A phenylalanine on a loop of the target, an ester cyclase from Chloroflexota, marked a site rich in aromatic side chains. An 80-residue minibinder was varied against this site, and each trial was compared with the best design so far, called the incumbent. All structures and outcomes were computed, so gains and losses refer to predicted interface quality and not to measured affinity.

Target sequence: MGIEENKATVKRYIKEIMNDLNYSHSDELAHQGFFGMGGKITSMEEHEKLFRSQREKIPDLENRLVEMIAEGDKVVAISMVSGTDVGGYFSNPPTNKKINVKVIAVYTLTDGKIAKGEILSDLLTGYQQLGFYPPLPENK

Starting binder: MIAEMIRNLKKYSKKEQRQLILDATQDDDALEKFLAIMVPDSPVEPGTEDYMEAHMVVNLMKSLTDEQYDLFLEAQLKAH

Structure prediction before any mutation:
């Protein structure tokens, strides 16, 4: 599969799956057992359950694709991910504050479908934006 | 879950904490063993949001300088 087809698949995945939670064409975009997000995801049903749970906590979550670079069987997507912490960020109390953090994802594609994803999120910045890092010093 | 992980992790020396974290990031089997020890009352299954969050937090902790690590753990414990 060519790099332009692979880029189109990743663009569709970000739009349809990550932003819209529209899994009706997911078998065109990703293989079963797509890995990423910390461990083995054995089906797109598991993927959907995870991302719908995330969307309950951050209802206005948006993945804004900034740049995409492709070579061989890999596509690198650089995004800004934003949303409002309504339901709690990483088991912390909800803050109703916004996050806006960079995410870099490396997708490996086979036969024009995503087979693997390795995602690095600027999690520390997210914690800072919500007031959970660093702590303020005590004044004495 | 994250607060429980940190409380149990803090039972070890700092050097041991950093080594346990490094070992936990080697693969999913290592992470699952780490989580079984650190959050024994909360089953964390691969493919769940809790597992994703644990994976991201453990990798974050691995990446922190000693000063950032201390501040991060303190901030998470104070938030709960």
């Amino acid at each position: 599969m060519g790099i332009e087809e692979n880029k189109a698949t990743v663009k569709r995945y970000i739009k349809e799956i990550m932003n819209d939670l529209n899994y009706s064409h997911s078998d065109e975009l990703a293989h079963q057992g797509f890995f990423g997000m910390g461990g083995k995801i054995t089906s797109m049903e598991e993927h959907e359950k995870l991302f719908r749970s995330q969307r309950e906590k951050i209802p206005d979550l948006e993945n804004r694709l900034v740049e995409m670079i492709a070579e061989g069987d890999k596509v690198v997507a650089i995004s800004m991910v934003s949303g409002t912490d309504v339901g709690g960020y990483f088991s912390n109390p909800p803050t109703n504050k916004k996050i806006n953090v960079k995410v870099i994802a490396v997708y490996t594609l086979t036969d024009g479908k995503i087979a693997k994803g390795e995602i690095l999120s600027d999690l520390l910045t997210g914690y800072q934006q919500l007031g959970f890092y660093p702590p303020l010093p005590e004044n004495k | 879950m994250i607060a429980e992980m940190i409380r149990n992790l803090k039972k070890y020396s700092k050097k041991e904490q950093r080594q346990l974290i490094l070992d936990a990031t080697q693969d999913d089997d290592a992470l699952e063993k780490f989580l079984a020890i650190m959050v024994p009352d909360s089953p964390v299954e691969p493919g769940t949001e809790d597992y994703m969050e644990a994976h991201m937090v453990v990798n974050l902790m691995k990446s922190l300088t000693d000063e950032q690590y201390d501040l991060f753990l303190e901030a998470q414990l104070k938030a709960h």

In the starting model, binder helix 4 lay against target Met37, Leu50, Lys57 and Phe90, while helix 5 met target Asn92, Tyr127, Phe132 and Tyr133. All replacements were made in the binder.

## Trial 1: position 79

The replacement p.Ala79Lys altered a helix 5 residue that rested against target Phe132. The variant scored below the incumbent. Lysine still reached Phe132, but binder Gln76 lost its hydrogen bond to target Asn92, suggesting that the long, charged side chain disturbed its polar neighbours.

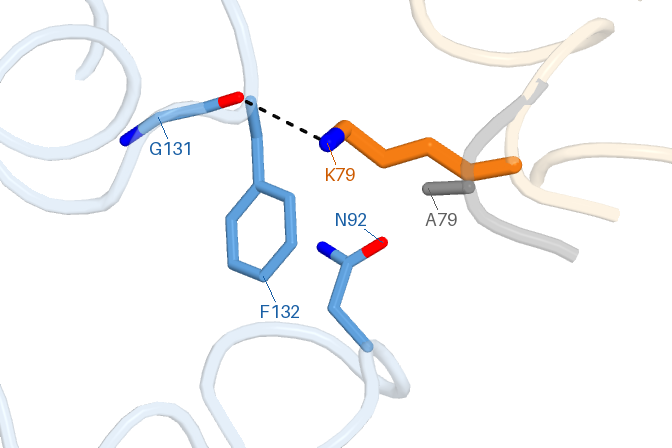
p.Ala79Lys near target Asn92, Gly131 and Phe132, with the old side chain in gray, the new one in orange and target residues in blue. Each close-up shows one of several predicted models, with close polar atoms joined by dashes; the discussion ignores those that don't recur across predictions.

## Trial 2: position 79

With p.Ala79His, the alanine beside target Phe132 became an aromatic residue. The score was essentially unchanged, and alanine stayed. Histidine maintained the Phe132 contact, and binder Asp28 came to lie against target Lys40. The position apparently had room for a flat ring but drew no benefit from it.

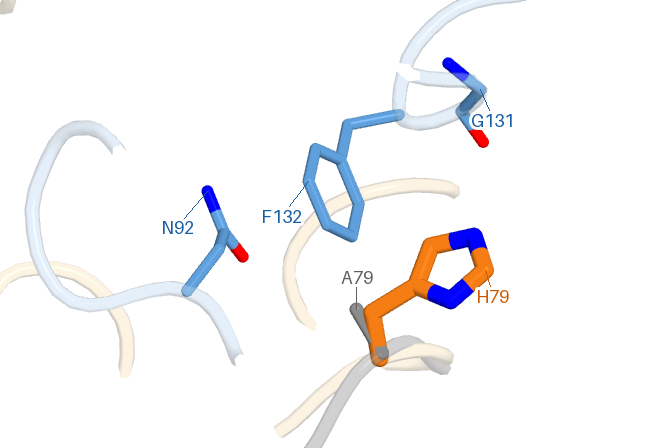
p.Ala79His with target Asn92, Gly131 and Phe132.

## Trial 3: position 51

Binder Tyr51, in helix 4, lay against target Gly39 before p.Tyr51His. A predicted loss followed. Histidine only grazed target Gly38 and Gly39. Binder His55 gained a hydrogen bond to the Gly38 backbone, but binder Glu53 lost its salt bridge with target Lys57. The smaller ring probably covered this glycine-rich loop less well.

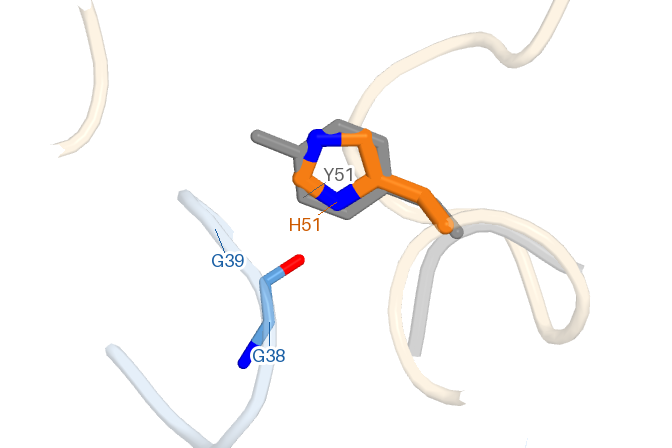
p.Tyr51His beside target Gly38 and Gly39.

## Trial 4: positions 28 and 49

The pair p.Asp28Ala/p.Glu49Leu removed two acidic side chains. Asp28, in helix 3, had skimmed target Gly38, Gly39 and Lys40. Glu49, in helix 4, had leaned on target Ser53 and Lys57, forming a hydrogen bond with the former and a salt bridge with the latter.

The variant scored above the incumbent and replaced it. Ala28 settled against target Gly38 and Lys40, and Leu49 against Ser53, Gln54 and Lys57. Binder Tyr51 moved from target Gly39 to Met37, binder Met52 reached target Phe51, and binder His55 left target Gly38. Closer nonpolar packing may have outweighed the lost polar bonds, although neither replacement was tested alone.

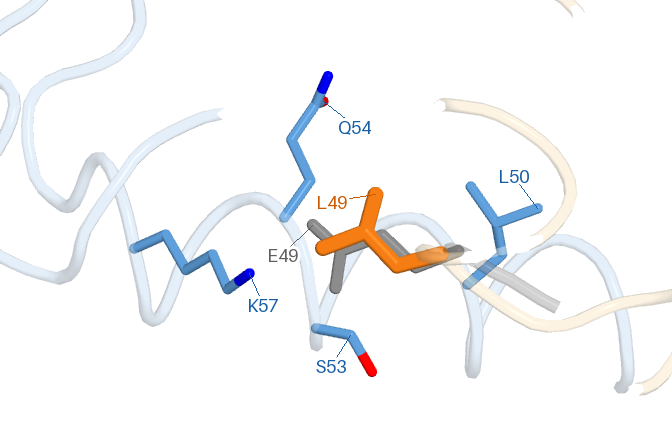
p.Glu49Leu among target Leu50, Ser53, Gln54 and Lys57.

## Trial 5: position 49

In p.Leu49Gln, the leucine touching target Ser53, Gln54 and Lys57 gave way to a polar amide. The predicted loss was large. Glutamine contacted target Leu50 and Gln54 instead, and binder Met52 lost target Phe51. Despite its polar residues, this target helix seemed to favor a hydrophobic partner, perhaps because leucine could lie along the carbon portions of their side chains.

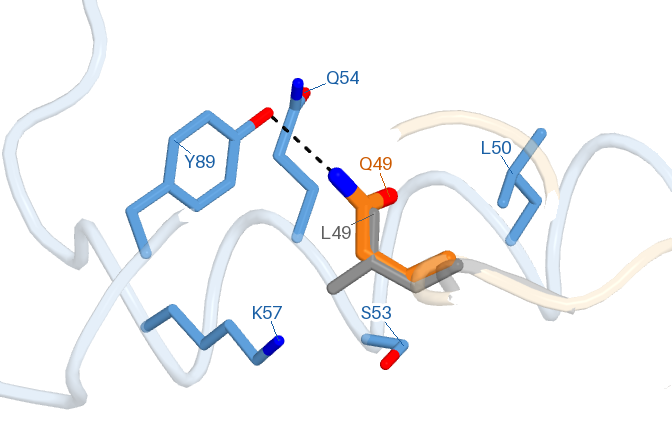
p.Leu49Gln with target Leu50, Ser53, Gln54, Lys57 and Tyr89.

## Trial 6: position 71

The replacement p.Leu71Phe enlarged a helix 5 residue that sat against target Tyr133. It scored below the incumbent. Phenylalanine spread along the target loop from Tyr133 to Pro137, and binder His55 gained contact with target Met37. The broader contacts did not explain the loss.

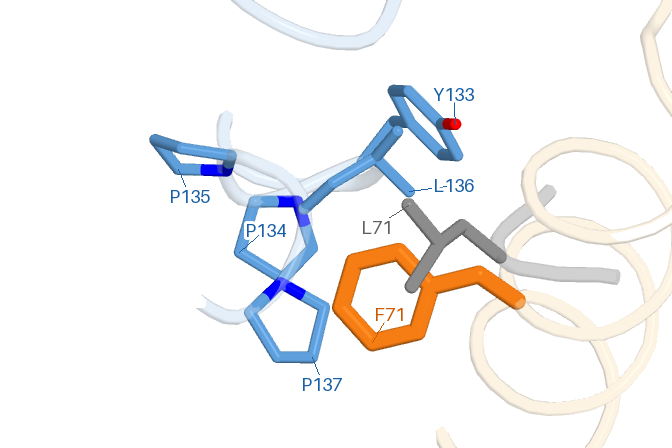
p.Leu71Phe along target Tyr133, Pro134, Pro135, Leu136 and Pro137.

## Trial 7: positions 52 and 53

Adjacent helix 4 residues changed in p.Met52Ile/p.Glu53Leu. Met52 had nestled among target Phe35, Met37, Leu50 and Phe51, while Glu53 had touched target Phe90. The pair scored far below the incumbent. No reliable placement of the binder emerged, so new contacts could not be assigned. Branched isoleucine may have fitted poorly where flexible methionine had reached, but the Glu53 replacement could also have been responsible.

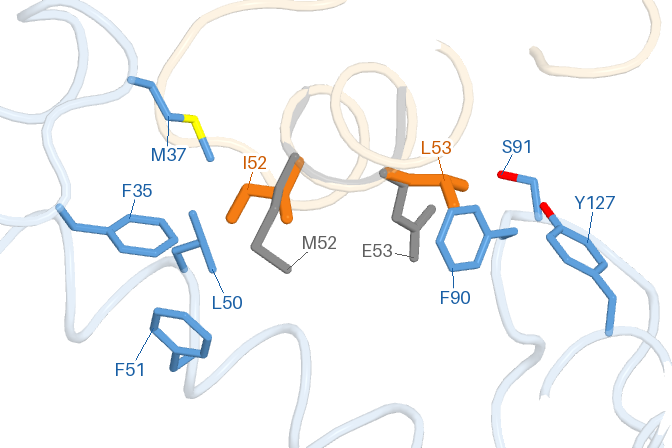
p.Met52Ile/p.Glu53Leu laid onto the earlier design's pose, with target Phe35, Met37, Leu50, Phe51, Phe90 and Tyr127.

## Trial 8: positions 29 and 47

Before p.Asp29Asn/p.Gly47Tyr, Asp29 in helix 3 formed a salt bridge with target Lys40, and loop residue Gly47 brushed target Ile41 and Leu50. The variant scored about level with the incumbent and was not retained. Asn29 made no persistent target contact, whereas Tyr47 rested on target Glu46. The changes may have offset each other, or both may have mattered little.

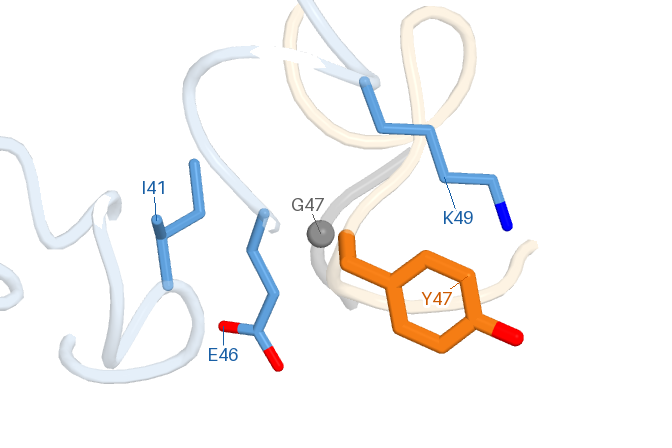
p.Gly47Tyr near target Ile41, Glu46 and Lys49.

## Trial 9: positions 49 and 71

The combination p.Leu49Gln/p.Leu71Phe changed both the leucine against target Ser53, Gln54 and Lys57 and the leucine against target Tyr133. A large predicted loss resulted. The binder could not be positioned with confidence. Each replacement had been unfavorable alone, and neither rescued the other.

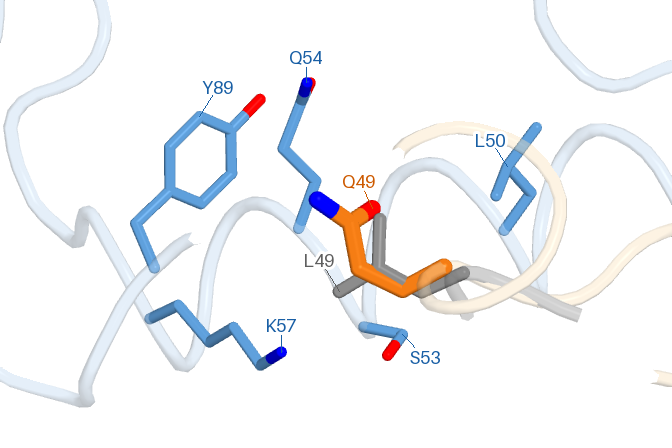
p.Leu49Gln, from the paired variant, with target Leu50, Ser53, Gln54, Lys57 and Tyr89.

## Trial 10: position 56

The replacement p.Met56Ser shortened a helix 4 side chain that lay on target Phe90. The score fell below the incumbent's. Serine made only marginal contact with target Phe90 and Leu123, and binder Tyr51 lost target Met37. A small hydroxyl-bearing residue probably left bare the hydrophobic surface that methionine had covered.

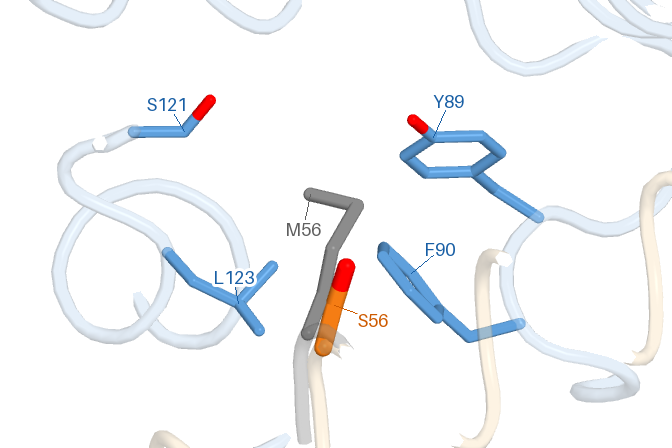
p.Met56Ser facing target Tyr89, Phe90, Ser121 and Leu123.

## Trial 11: positions 64 and 80

Two loop residues changed in p.Leu64Asn/p.His80Phe. Leu64 had lightly touched target Leu124, and the terminal His80 had rested against target Asn92 and hydrogen-bonded to it. This variant scored far below the incumbent.

Asn64 formed a hydrogen bond with target Tyr133, while Phe80 lay against target Asn92 and Pro93 without one. Binder Ala28, Met52 and Leu71 lost contact with target Gly38, Phe51 and Tyr133, respectively. Depriving Asn92 of a polar partner was a plausible cause, but the two replacements were not separated.

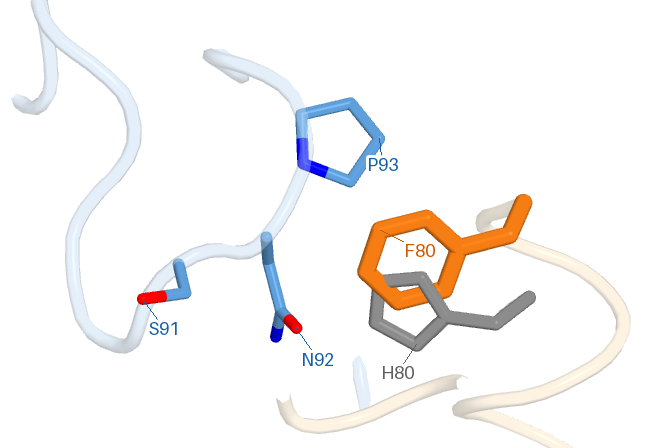
p.His80Phe beside target Ser91, Asn92 and Pro93.

## Trial 12: position 79

In p.Ala79Ile, a branched hydrophobic residue took the place of the alanine against target Phe132. The outcome was a large predicted loss. Isoleucine kept Phe132 and added target Pro93, so the contacts gave no direct explanation. Because histidine had been tolerated, size alone was an unlikely cause; branching next to the backbone may have strained the helix end.

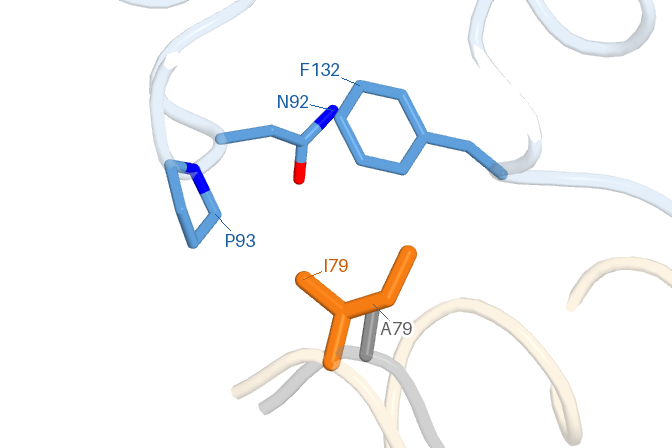
p.Ala79Ile with target Asn92, Pro93 and Phe132.

## Trial 13: position 80

The replacement p.His80Asn altered the terminal histidine, which both touched and hydrogen-bonded to target Asn92. It gave a predicted gain and became the incumbent. Asparagine kept the hydrogen bond without the ring's packing, and binder Gln68 reached target Leu136. A compact amide apparently supplied the polar partner that suited Asn92, with less bulk to accommodate.

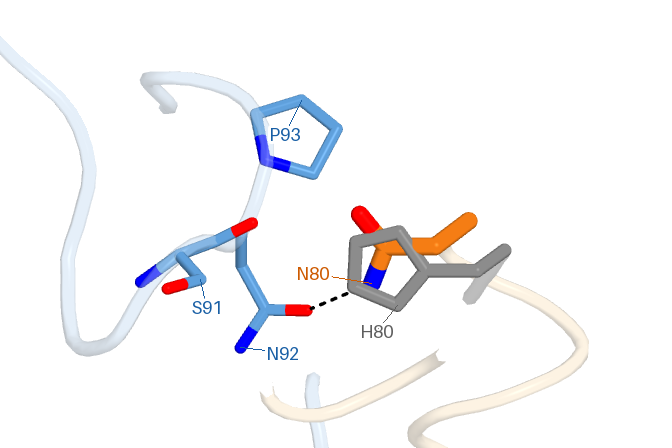
p.His80Asn beside target Ser91, Asn92 and Pro93.

## Trial 14: position 71

The replacement p.Leu71Phe was applied to the new incumbent, in which Leu71 touched target Tyr133 and Pro134. The variant scored below that design. Phenylalanine contacted the same residues, while binder Gln68 lost target Leu136. Together with trial 6, this suggested that a rigid ring fitted the proline-rich loop less well than leucine, however far its contacts extended.

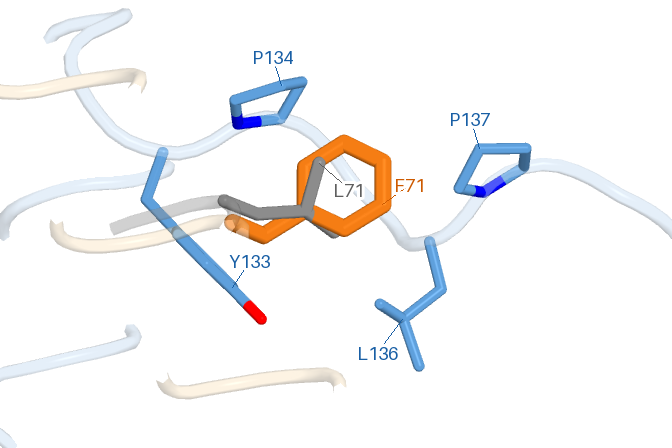
p.Leu71Phe with target Tyr133, Pro134, Leu136 and Pro137.

## Trial 15: position 75

With p.Ala75Gly, helix 5 lost a methyl group that had been in faint contact with target Phe132, Tyr133 and Pro134. The variant scored above the incumbent and was carried forward.

Glycine only grazed target Phe132 and Pro135, but binder Leu71 and Glu74 both gained contact with Pro135. Binder Gln68 lost target Leu136, and binder Gln76 lost a hydrogen bond to the target Phe132 backbone. Although glycine usually destabilizes helices, here it may have let the target loop settle closer.

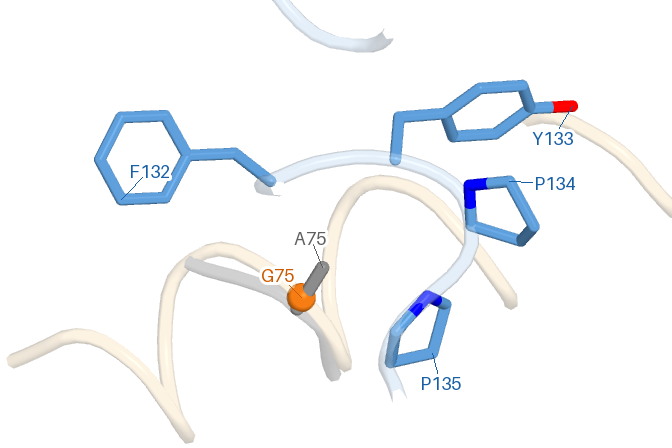
p.Ala75Gly facing target Phe132, Tyr133, Pro134 and Pro135.

## Trial 16: position 72

The replacement p.Phe72Trp enlarged the helix 5 ring that lay against target Tyr127 and Tyr133. The score dropped far below the incumbent's. Tryptophan touched and hydrogen-bonded to Tyr127 but lost Tyr133, and the binder shifted.

Binder Gly47 formed a backbone hydrogen bond with target Gly38, while binder Leu49 and Tyr51 reached target Leu50 and Gly38, respectively. Binder Ala28 lost Gly38, and binder Glu32 lost its packing and salt bridge with target Lys40. The indole was probably too large for the space by the two tyrosines.

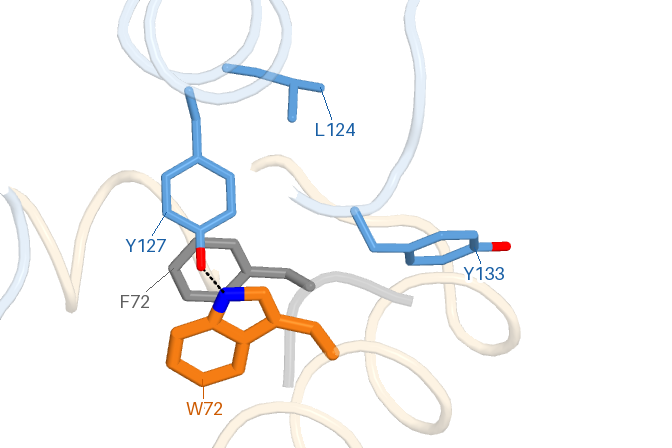
p.Phe72Trp with target Leu124, Tyr127 and Tyr133.

## Final design

The best design came from trial 15 and carried p.Asp28Ala/p.Glu49Leu/p.Ala75Gly/p.His80Asn. It scored far above the starting binder, and its interface was predicted with confidence.

Final binder: MIAEMIRNLKKYSKKEQRQLILDATQDADALEKFLAIMVPDSPVEPGTLDYMEAHMVVNLMKSLTDEQYDLFLEGQLKAN

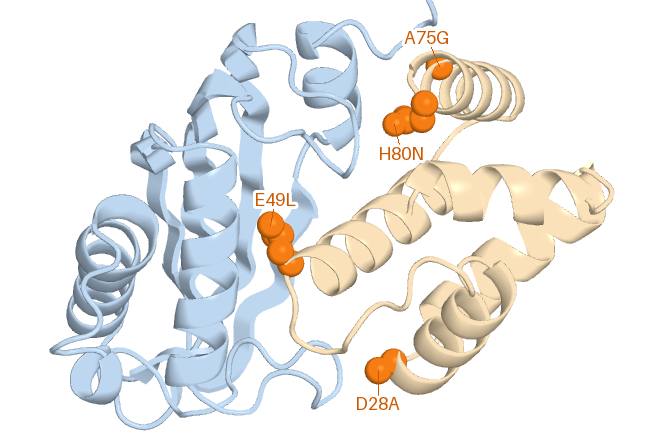
The whole final complex, with the target in pale blue, the binder in pale orange and side chains that differ from the start as orange spheres.

## What the predictions favored

On binder helix 4, the predictions favored leucine at 49 against target Ser53, Gln54 and Lys57, tyrosine at 51 near the glycine-rich loop, and methionine at 56 on target Phe90. Binder Met52 occupied the hydrophobic patch around target Phe35 and Phe51, and Glu53 paired with target Lys57, although these two were changed only together. On helix 3, Ala28 and Glu32 met target Lys40; the alanine's own contribution remained unresolved.

Along helix 5 and the terminus, the predictions favored leucine at 71 by target Tyr133 and Pro135, phenylalanine at 72 against Tyr127 and Tyr133, glycine at 75, and alanine or histidine at 79 by Phe132. Target Asn92 was best served by amides, with binder Gln76 and Asn80 as its hydrogen-bond partners.

The changes to avoid were polar or smaller substitutes at 49, 51 and 56, larger rings at 71 and 72, and lysine or isoleucine at 79. Overall, the modelled site favored closely fitting nonpolar side chains with compact polar groups at its edge, and added bulk brought no predicted gain even when it touched more of the target.